# Design review: a nanobody against a Hyphomicrobium META domain-containing protein

The target was a META domain-containing protein from Hyphomicrobium.

Target sequence: MRAFEYAAVTTLMALALSGPSASAEEDIQIAGVTWLAEDIGGAGVVDNVASTLVIDAAGRASGSGGCNRFNGMAKIEDAKIAFGPLATSRKMCPPAVMDQERKFLQALERTSSFEIEGTFLRLLGEDGVALLRLVKSE

Starting nanobody, numbered sequentially rather than by an antibody scheme: QVQLQESGGGLVQAGGSLRLSCAASAALSSLDFTGWYRQAPGKERAAAAAAWNNGGDYAADSVKGRFTISRDNAKNTVYLQMNSLKPEDTAVYYCAALNLRSWTFSYWGQGTQVTVSS

Modelled complex:
């Protein structure tokens, strides 16, 4: 009886069924992964220009906007996420790269929630509008 | 538009303490995030200590246990208490804030220099 109860309650925690830790697993799923932007505001991305996002376990957000590195803070609660002010380096790149970077960073700052399906991450603004679509890079 | 003004920077010996202040031109209750970023010579500006209005304080590993962020809503002021200062803490310190209701506005102060002499 004890082994069955562990299989129904605790053992299936490795299988992540209906356990009360579902939100903790979603936090881990978005954190610790390098996300690579595929689409910014419905306009795709510039070839060979990577806009990336990593969120660590301490809630630090970092990556590249395309030209410059950025860092700041992220707050995650269930499917909600908000980014604090993003600090960037100050390199100059070609206009198309700078434009992608600006749009990417603005999309992060406007994000209020997220969805993960398989290897894809969508960052959503107010009203559920998709601001970014990213793919797991690692 | 929110204006942020830092004060309290200066020269201090290693092992000493300093308290930075950031006066906001709007009620702190309207700011969902307040934080202190710093930029050391040759380094990127990065978050040192920060707080979300309704939970979750952050401190970078290099300052954890030494730096404490706090708020005084009556004075519309955010503080950074810096203890056990090290020469590596030498940087320009910037106050930053965000109002999620406005979406497009991250606010930054002009910065205050902190120099820790060995």
């Amino acid at each position: 009886m004890r082994a069955f109860e562990y299989a129904a309650v605790t053992t299936l925690m490795a299988l992540a069924l209906s356990g009360p830790s579902a939100s903790a697993e979603e936090d881990i799923q978005i954190a610790g992964v390098t996300w690579l932007a595929e689409d910014i505001g419905g306009a795709g991305v510039v070839d060979n220009v990577a806009s990336t996002l990593v969120i660590d376990a301490a809630g630090r957000a970092s990556g590249s906007g395309g030209c410059n590195r950025f860092n700041g803070m992220a707050k995650i609660e269930d499917a909600k996420i908000a980014f604090g002010p993003l600090a960037t380096s100050r390199k100059m790149c070609p206009p198309a790269v700078m434009d992608q970077e600006r749009k990417f960073l603005q999309a992060l700052e406007r994000t209020s929630s997220f969805e993960i399906e398989g290897t894809f991450l969508r960052l959503l603004g107010e009203d559920g509008v998709a601001l970014l679509r990213l793919v797991k890079s690692e | 538009q929110v204006q942020l003004q830092e004060s309290g920077g200066g020269l201090v010996q290693a092992g000493g303490s300093l308290r930075l202040s950031c006066a906001a031109s709007a009620a702190l209750s309207s700011l969902d995030f307040t934080g202190w970023y710093r930029q050391a010579p040759g380094k990127e500006r990065a978050a040192a200590a920060a707080a979300w209005n309704n939970g979750g304080d952050y401190a970078a590993d290099s300052v954890k246990g030494r730096f404490t962020i706090s708020r005084d809503n009556a004075k519309n002021t955010v503080y950074l208490q810096m203890n056990s200062l090290k020469p590596e803490d030498t940087a320009v310190y910037y106050c930053a804030a965000l109002n999620l209701r406005s979406w497009t506005f991250s606010y930054w102060g002009q910065g205050t220099q902190v120099t820790v002499s060995s």

Every structure here, and every gain, loss or tie in binding, was computed rather than measured.

## CDR3 and CDR2 at target Pro85 and Met73

Checked in silico, Leu98→Tyr looked like a large downgrade from the starting design. Leu98, in the binder's CDR3, had rested against target Gly84 and Pro85, which lie in a loop. The tyrosine kept Pro85 and reached the target's helical Glu109, hydrogen bonding to its backbone, but gave up Gly84. Elsewhere, binder Ala47 and Ser106 gained hydrogen bonds to target Asn71 and Glu109, while binder Tyr37 stopped packing against Pro85. A rigid ring may have disturbed the fit around the loop by more than the new bonds could repay.

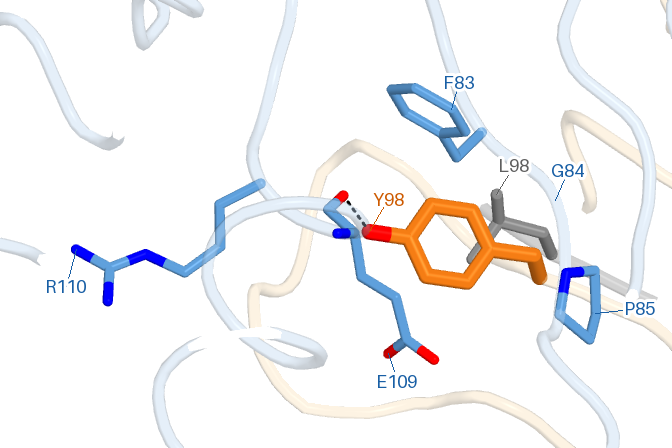
Leu98→Tyr near target Gly84, Pro85 and Glu109, with the old side chain gray, the new one orange and target residues blue. These views use one predicted model apiece and draw its polar contacts as dashes; the description keeps to bonds found in a majority of the models.

I'd call Tyr58→Asp a loser for predicted binding. This CDR2 position touched Met73, on a target strand, both before and after. Binder Leu98 picked up target Glu109, but binder Phe33 lost Met73 and binder Leu100 lost target Ala82. A short, charged side chain was probably a poor cover for a greasy methionine.

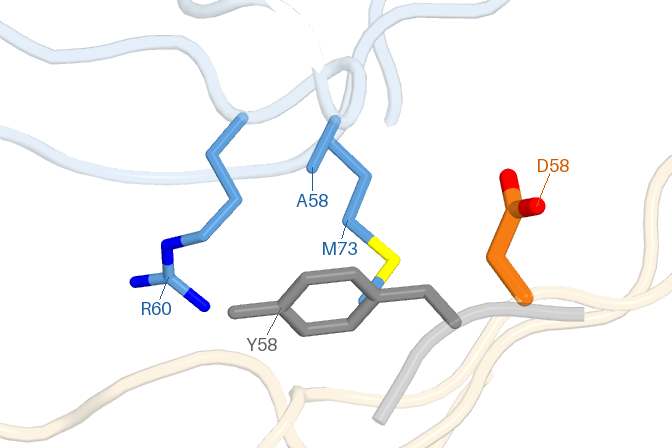
Tyr58→Asp beside target Ala58, Arg60 and Met73.

Binding was modelled for Ala96→Phe + Leu98→Phe, which hurt it badly. Both original CDR3 residues had touched target Pro85, and the variant could not be placed reliably on the target. The added rings may have crowded the proline, though the result did not separate their effects.

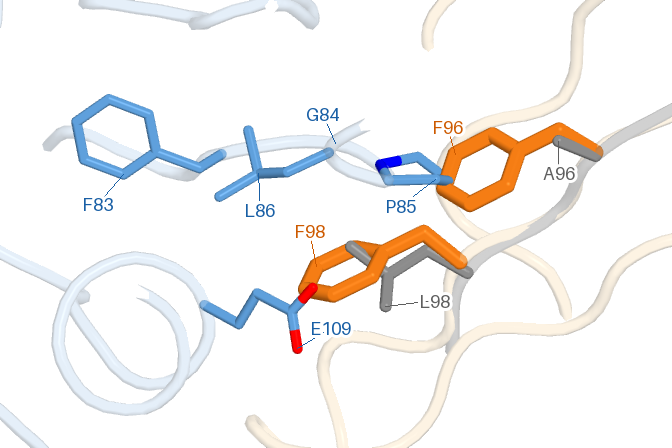
Ala96→Phe + Leu98→Phe laid onto the earlier design's pose, near target Gly84, Pro85 and Leu86.

The Ala96→Met + Ser106→Met candidate fell far short of the best design so far in predicted binding. The binder's small alanine and serine had both sat against target Pro85, and with methionines there was no dependable docked arrangement. Even flexible hydrophobic side chains seemed too large for this space, at least together.

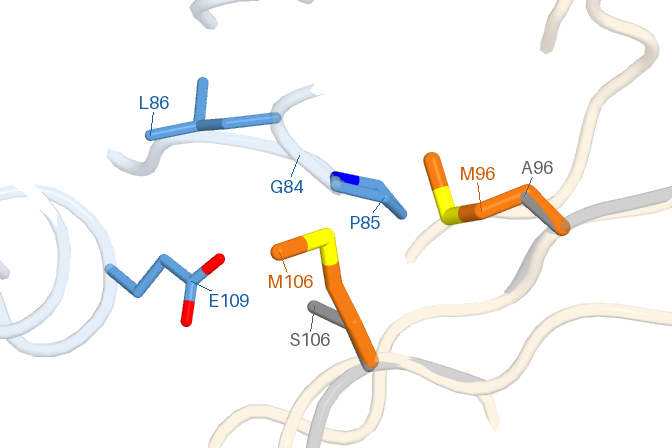
Ala96→Met + Ser106→Met superimposed on the earlier design's pose, with target Gly84, Pro85, Leu86 and Glu109.

## The target's strands and the adjoining loop

After Trp52→Ser, the binder was predicted to bind much more loosely. This CDR2 tryptophan had spread across target Met73, Ala74 and Lys75 on one strand, Ala82 and Phe83 on another, and Gly84 in the loop. The variant had no convincing placement, plausibly because a small polar serine cannot replace the broad surface of an indole ring.

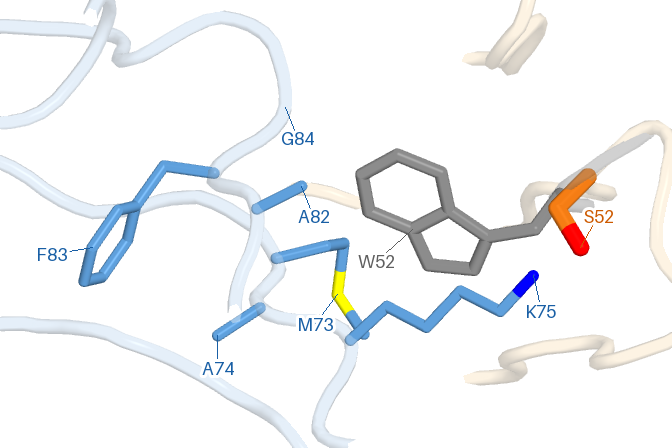
Trp52→Ser laid onto the earlier design's pose, facing target Met73 to Lys75 and Ala82 to Gly84.

The call for Asp57→Ile was that computed binding went down. Neither side chain at this CDR2 position stayed in contact with the target, so the contacts did not explain the loss.

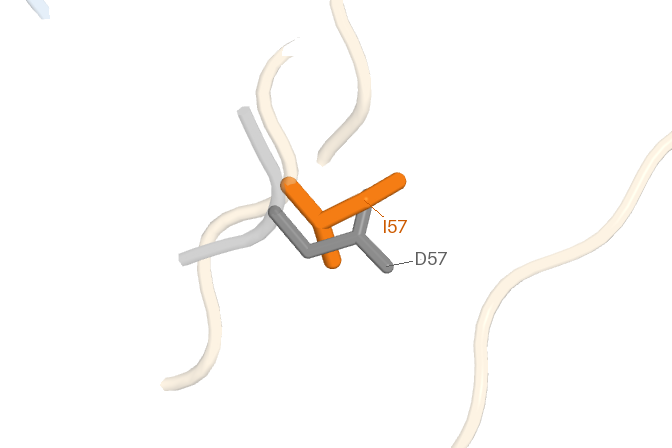
Asp57→Ile, with no target residue near enough to be drawn.

An in silico check of Ala50→Trp + Ala96→Met pointed to a severe downgrade. Binder Ala50, in CDR2, had made no lasting target contact, whereas Ala96 had touched target Pro85. No trustworthy complex emerged. Ala96→Met had now appeared in two poor candidates, which cast suspicion on it, but the bulky tryptophan could also have been responsible.

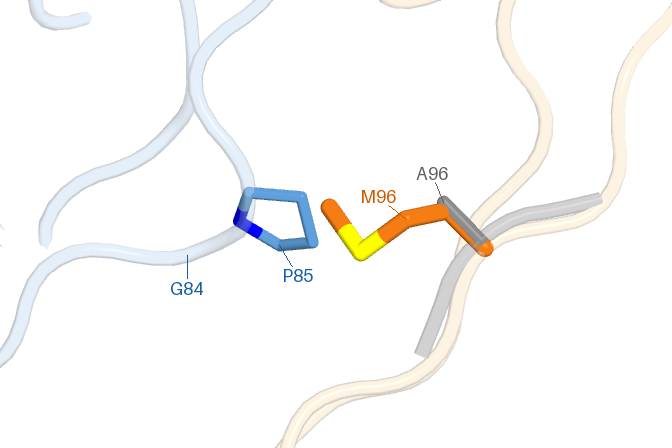
Ala96→Met from this pair, overlaid on the earlier design's pose next to target Gly84 and Pro85.

I'd call Tyr58→Arg a heavy loser in the predictions. The arginine kept the contact with target Met73 and added a hydrogen bond to the backbone of target Ala58. As with aspartate, binder Leu98 gained target Glu109 while binder Phe33 and Leu100 lost target Met73 and Ala82. Binder Trp52 also came away from target Gly84. Charge of either sign at position 58 therefore appeared to unsettle the surrounding packing.

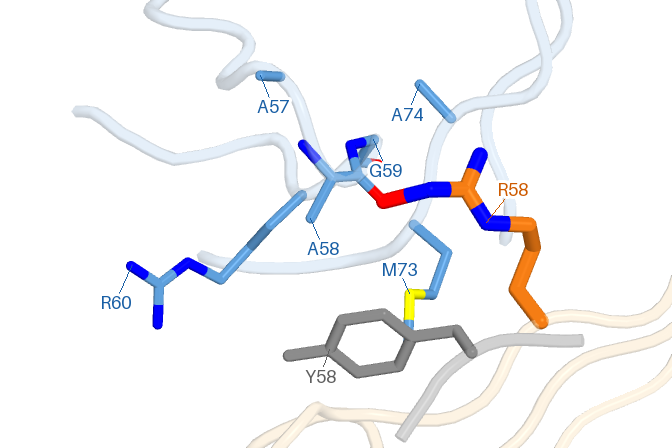
Tyr58→Arg near target Ala58, Arg60, Met73 and Ala74.

## Side chains surrounding target Pro85

Binding was computed for Ser106→Met, which hurt it greatly. The binder's serine had lain against target Pro85, and the methionine variant found no reliable position. This mutation was thus damaging even without Ala96→Met, perhaps because there was little room beside the proline.

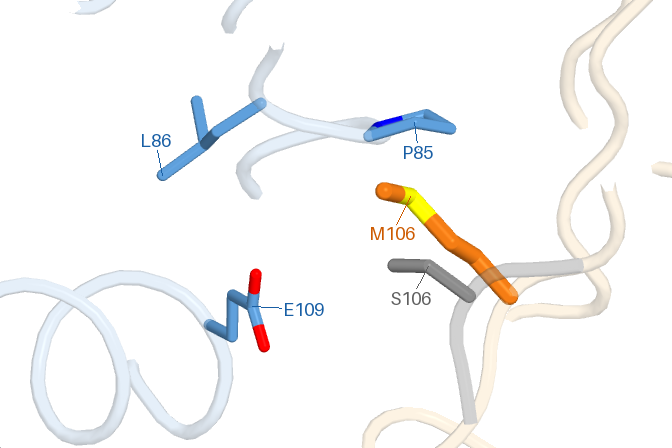
Ser106→Met beside target Pro85, Leu86 and Glu109.

In modelled binding, Phe33→Leu + Tyr58→Leu underperformed the best design so far by a wide margin. Binder Phe33, in CDR1, had bridged target Met73, Gly84 and Pro85, and binder Tyr58 had shared Met73. The variant's placement was too uncertain to give new contacts. Leucine is hydrophobic but lacks a flat aromatic face, so shape may have mattered at one or both sites.

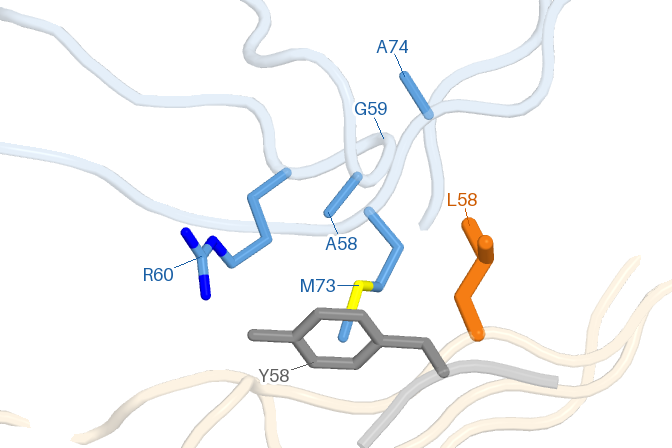
Tyr58→Leu from this pair, near target Ala58, Arg60 and Met73.

After Asn54→Asp + Ser106→Asp, the binder was expected to hold the target far more weakly. Binder Asn54, in CDR2, had hydrogen bonded to target Lys75, and Ser106 had touched target Pro85. Aspartate can in principle pair with lysine, but no credible complex showed it. Burying a charge against the proline was one possible cost, although neither mutation was isolated.

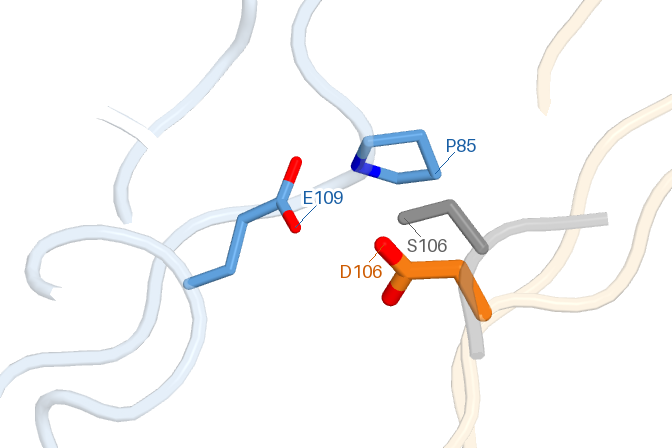
Ser106→Asp from this pair, with target Pro85 and Glu109.

For Phe33→Leu + Ala96→Val, the call was that predicted binding dropped steeply. Both binder positions had bordered target Pro85, and the variant did not settle into a clear orientation. Shrinking one side chain while enlarging another apparently failed to preserve the hollow around the proline.

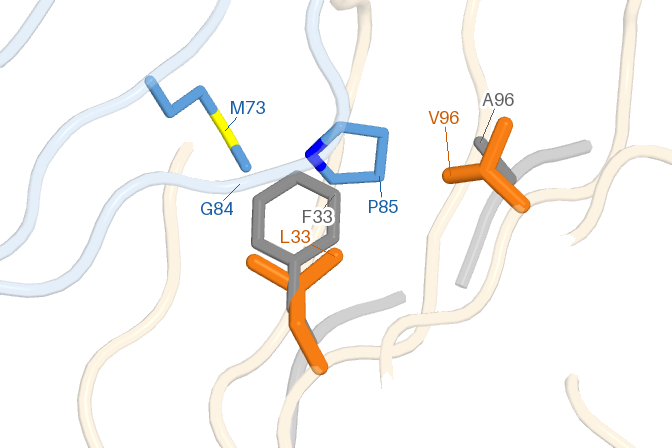
Phe33→Leu + Ala96→Val around target Met73, Gly84 and Pro85.

## The CDR3 rim

Checked in silico, Leu100→Trp + Trp103→Asn looked like a wash. The binder's new Trp100 touched target Ala82, as leucine had. Binder Trp103 had only grazed Arg110 on the target's helix, and asparagine made no persistent contact. These positions seemed tolerant, unless opposing effects cancelled. The starting nanobody remained the best design so far.

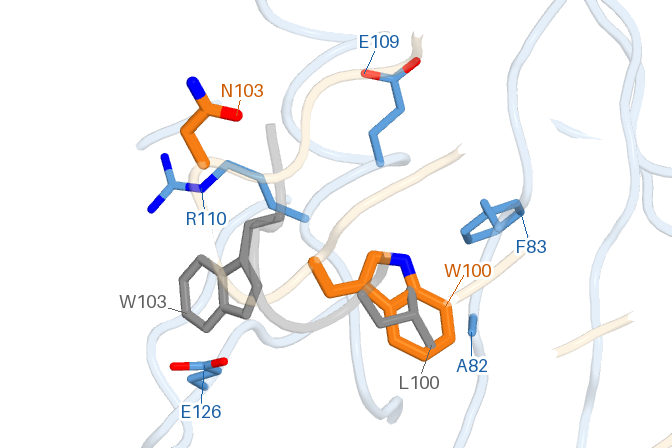
Leu100→Trp + Trp103→Asn near target Ala82, Glu109 and Arg110.

## CDR2 along target Met73 to Glu77

I'd call Gly56→Thr + Tyr58→Gln a winner for predicted binding. Binder Gly56 had no sustained contact, while threonine brushed target Lys75 and Glu77. Gln58 kept the packing against target Met73 and added a hydrogen bond to the backbone of target Ala74. In the binder's framework, Ala47 gained a backbone hydrogen bond to target Asn71 and contact with Gly72. Binder Asn54 bonded to target Glu77, and binder Leu100 lost target Ala82.

Glutamine plausibly suited this strand because it could lie along the methionine and offer an uncharged amide to the backbone. The credit belonged to the pair, however, since neither mutation was tested alone. Both were carried forward.

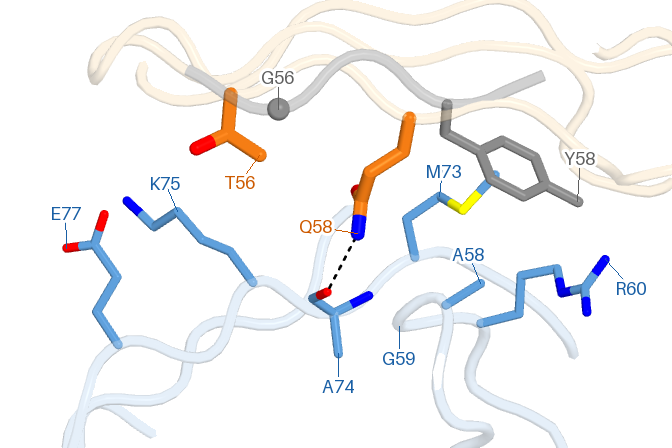
Gly56→Thr + Tyr58→Gln alongside target Met73, Ala74, Lys75 and Glu77.

Binding was next modelled for Trp52→Phe + Asn54→Glu, which hurt it severely relative to the new best design so far. Phenylalanine retained target Ala74, Lys75 and Ala82 but no longer reached Phe83 or Gly84, and binder Leu98 also lost Gly84. Binder Asn54 had leaned on target Lys75 and bonded to Glu77, whereas Glu54 made only a backbone hydrogen bond to Lys75. A new bond from binder Ser106 to target Glu109 did not compensate. The smaller ring, repulsion from target Glu77, or both could have caused the loss.

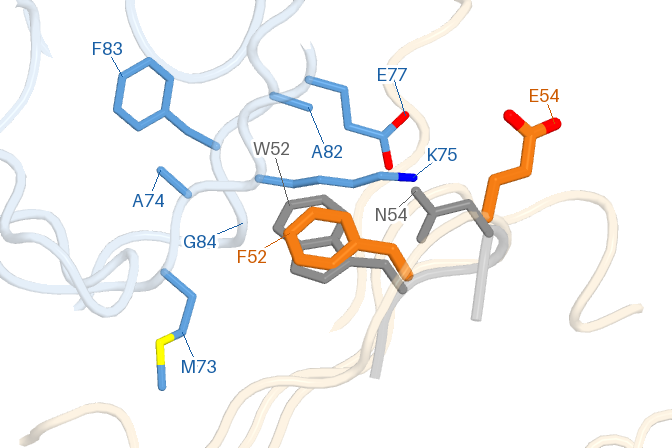
Trp52→Phe + Asn54→Glu with target Lys75, Glu77, Ala82, Phe83 and Gly84.

## CDR3 between the target's loop and helix

The Ala96→Phe candidate greatly underperformed the best design so far in computed binding. Where the binder's alanine had fitted against target Pro85, phenylalanine left no well-defined complex. Every earlier enlargement of Ala96 had come with another mutation, so this was the clearest sign that the position had little room to spare.

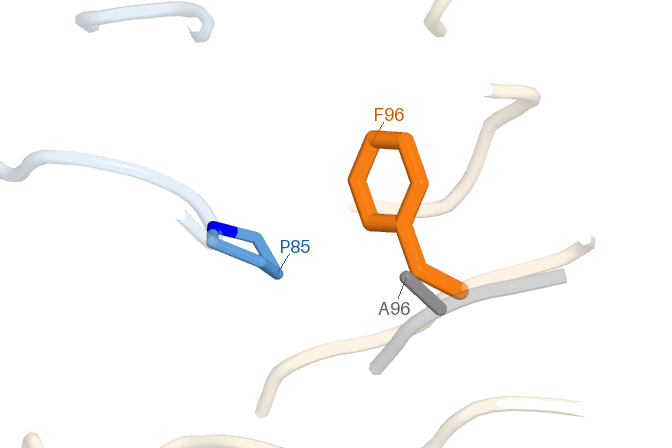
Ala96→Phe next to target Pro85.

After Leu98→Arg, the binder was predicted to bind more tightly. Arginine preserved leucine's contacts with target Gly84 and Pro85, added packing against Glu109, and hydrogen bonded to the backbones of target Phe83 and Glu109. Binder Leu100 also regained target Ala82. The bond to Glu109 involved its backbone, so it was not evidence of a salt bridge.

Tyrosine, tried on the starting design, had reached that same backbone but sacrificed Gly84. Arginine's flexible stem probably kept the loop covered while its tip donated hydrogen bonds beyond it. The mutation was kept.

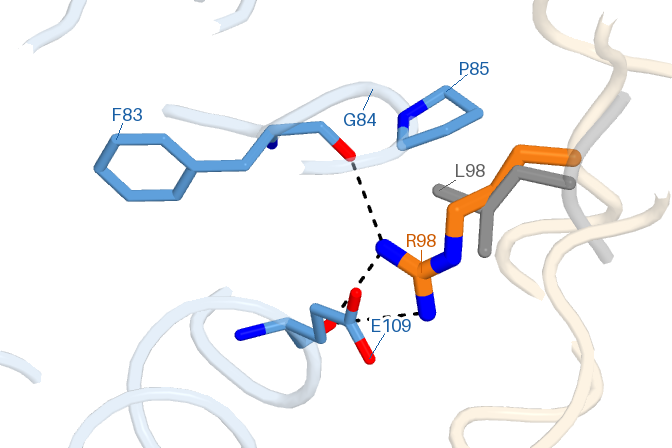
Leu98→Arg among target Phe83, Gly84, Pro85 and Glu109.

## The whole interface

The best design overall carried Gly56→Thr + Tyr58→Gln + Leu98→Arg. Its predicted binding was far better than that of the starting nanobody, and its interface was modelled with confidence.

Final sequence: QVQLQESGGGLVQAGGSLRLSCAASAALSSLDFTGWYRQAPGKERAAAAAAWNNGTDQAADSVKGRFTISRDNAKNTVYLQMNSLKPEDTAVYYCAARNLRSWTFSYWGQGTQVTVSS

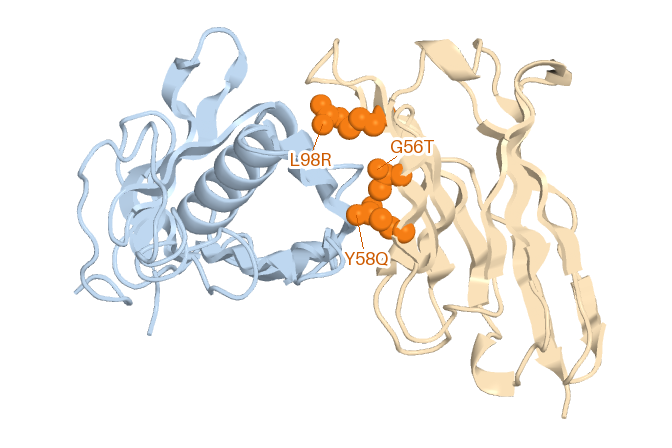
The final complex, with the target pale blue, the binder pale orange and the side chains that differ from the start as orange spheres.

The predictions favored a binder that enclosed target Pro85 without crowding it. Binder Phe33, Tyr37 and Trp108 supplied aromatic walls, with Tyr37 also bonding to the proline's backbone, while Ala96 and Ser106 stayed small. Across the target's strands, the preferred design kept the broad ring of binder Trp52, with Asn54 against target Lys75. The framework contributed backbone hydrogen bonds from Arg45 and Ala47 to target Asn71 and a salt bridge from Asp61 to target Arg60, though these positions were never varied.

The predicted gains came with side chains that kept existing packing and also reached target backbone: arginine at binder position 98, and glutamine at 58 together with threonine at 56. Extra hydrogen bonds alone did not ensure a gain. The predictions argued against bulk at binder positions 96 and 106, a ring at 98, a charge at 58, a smaller residue at 52 and isoleucine at 57. Leucine at 33 and acids at 54 or 106 also looked worth avoiding, though that evidence came only from paired mutations.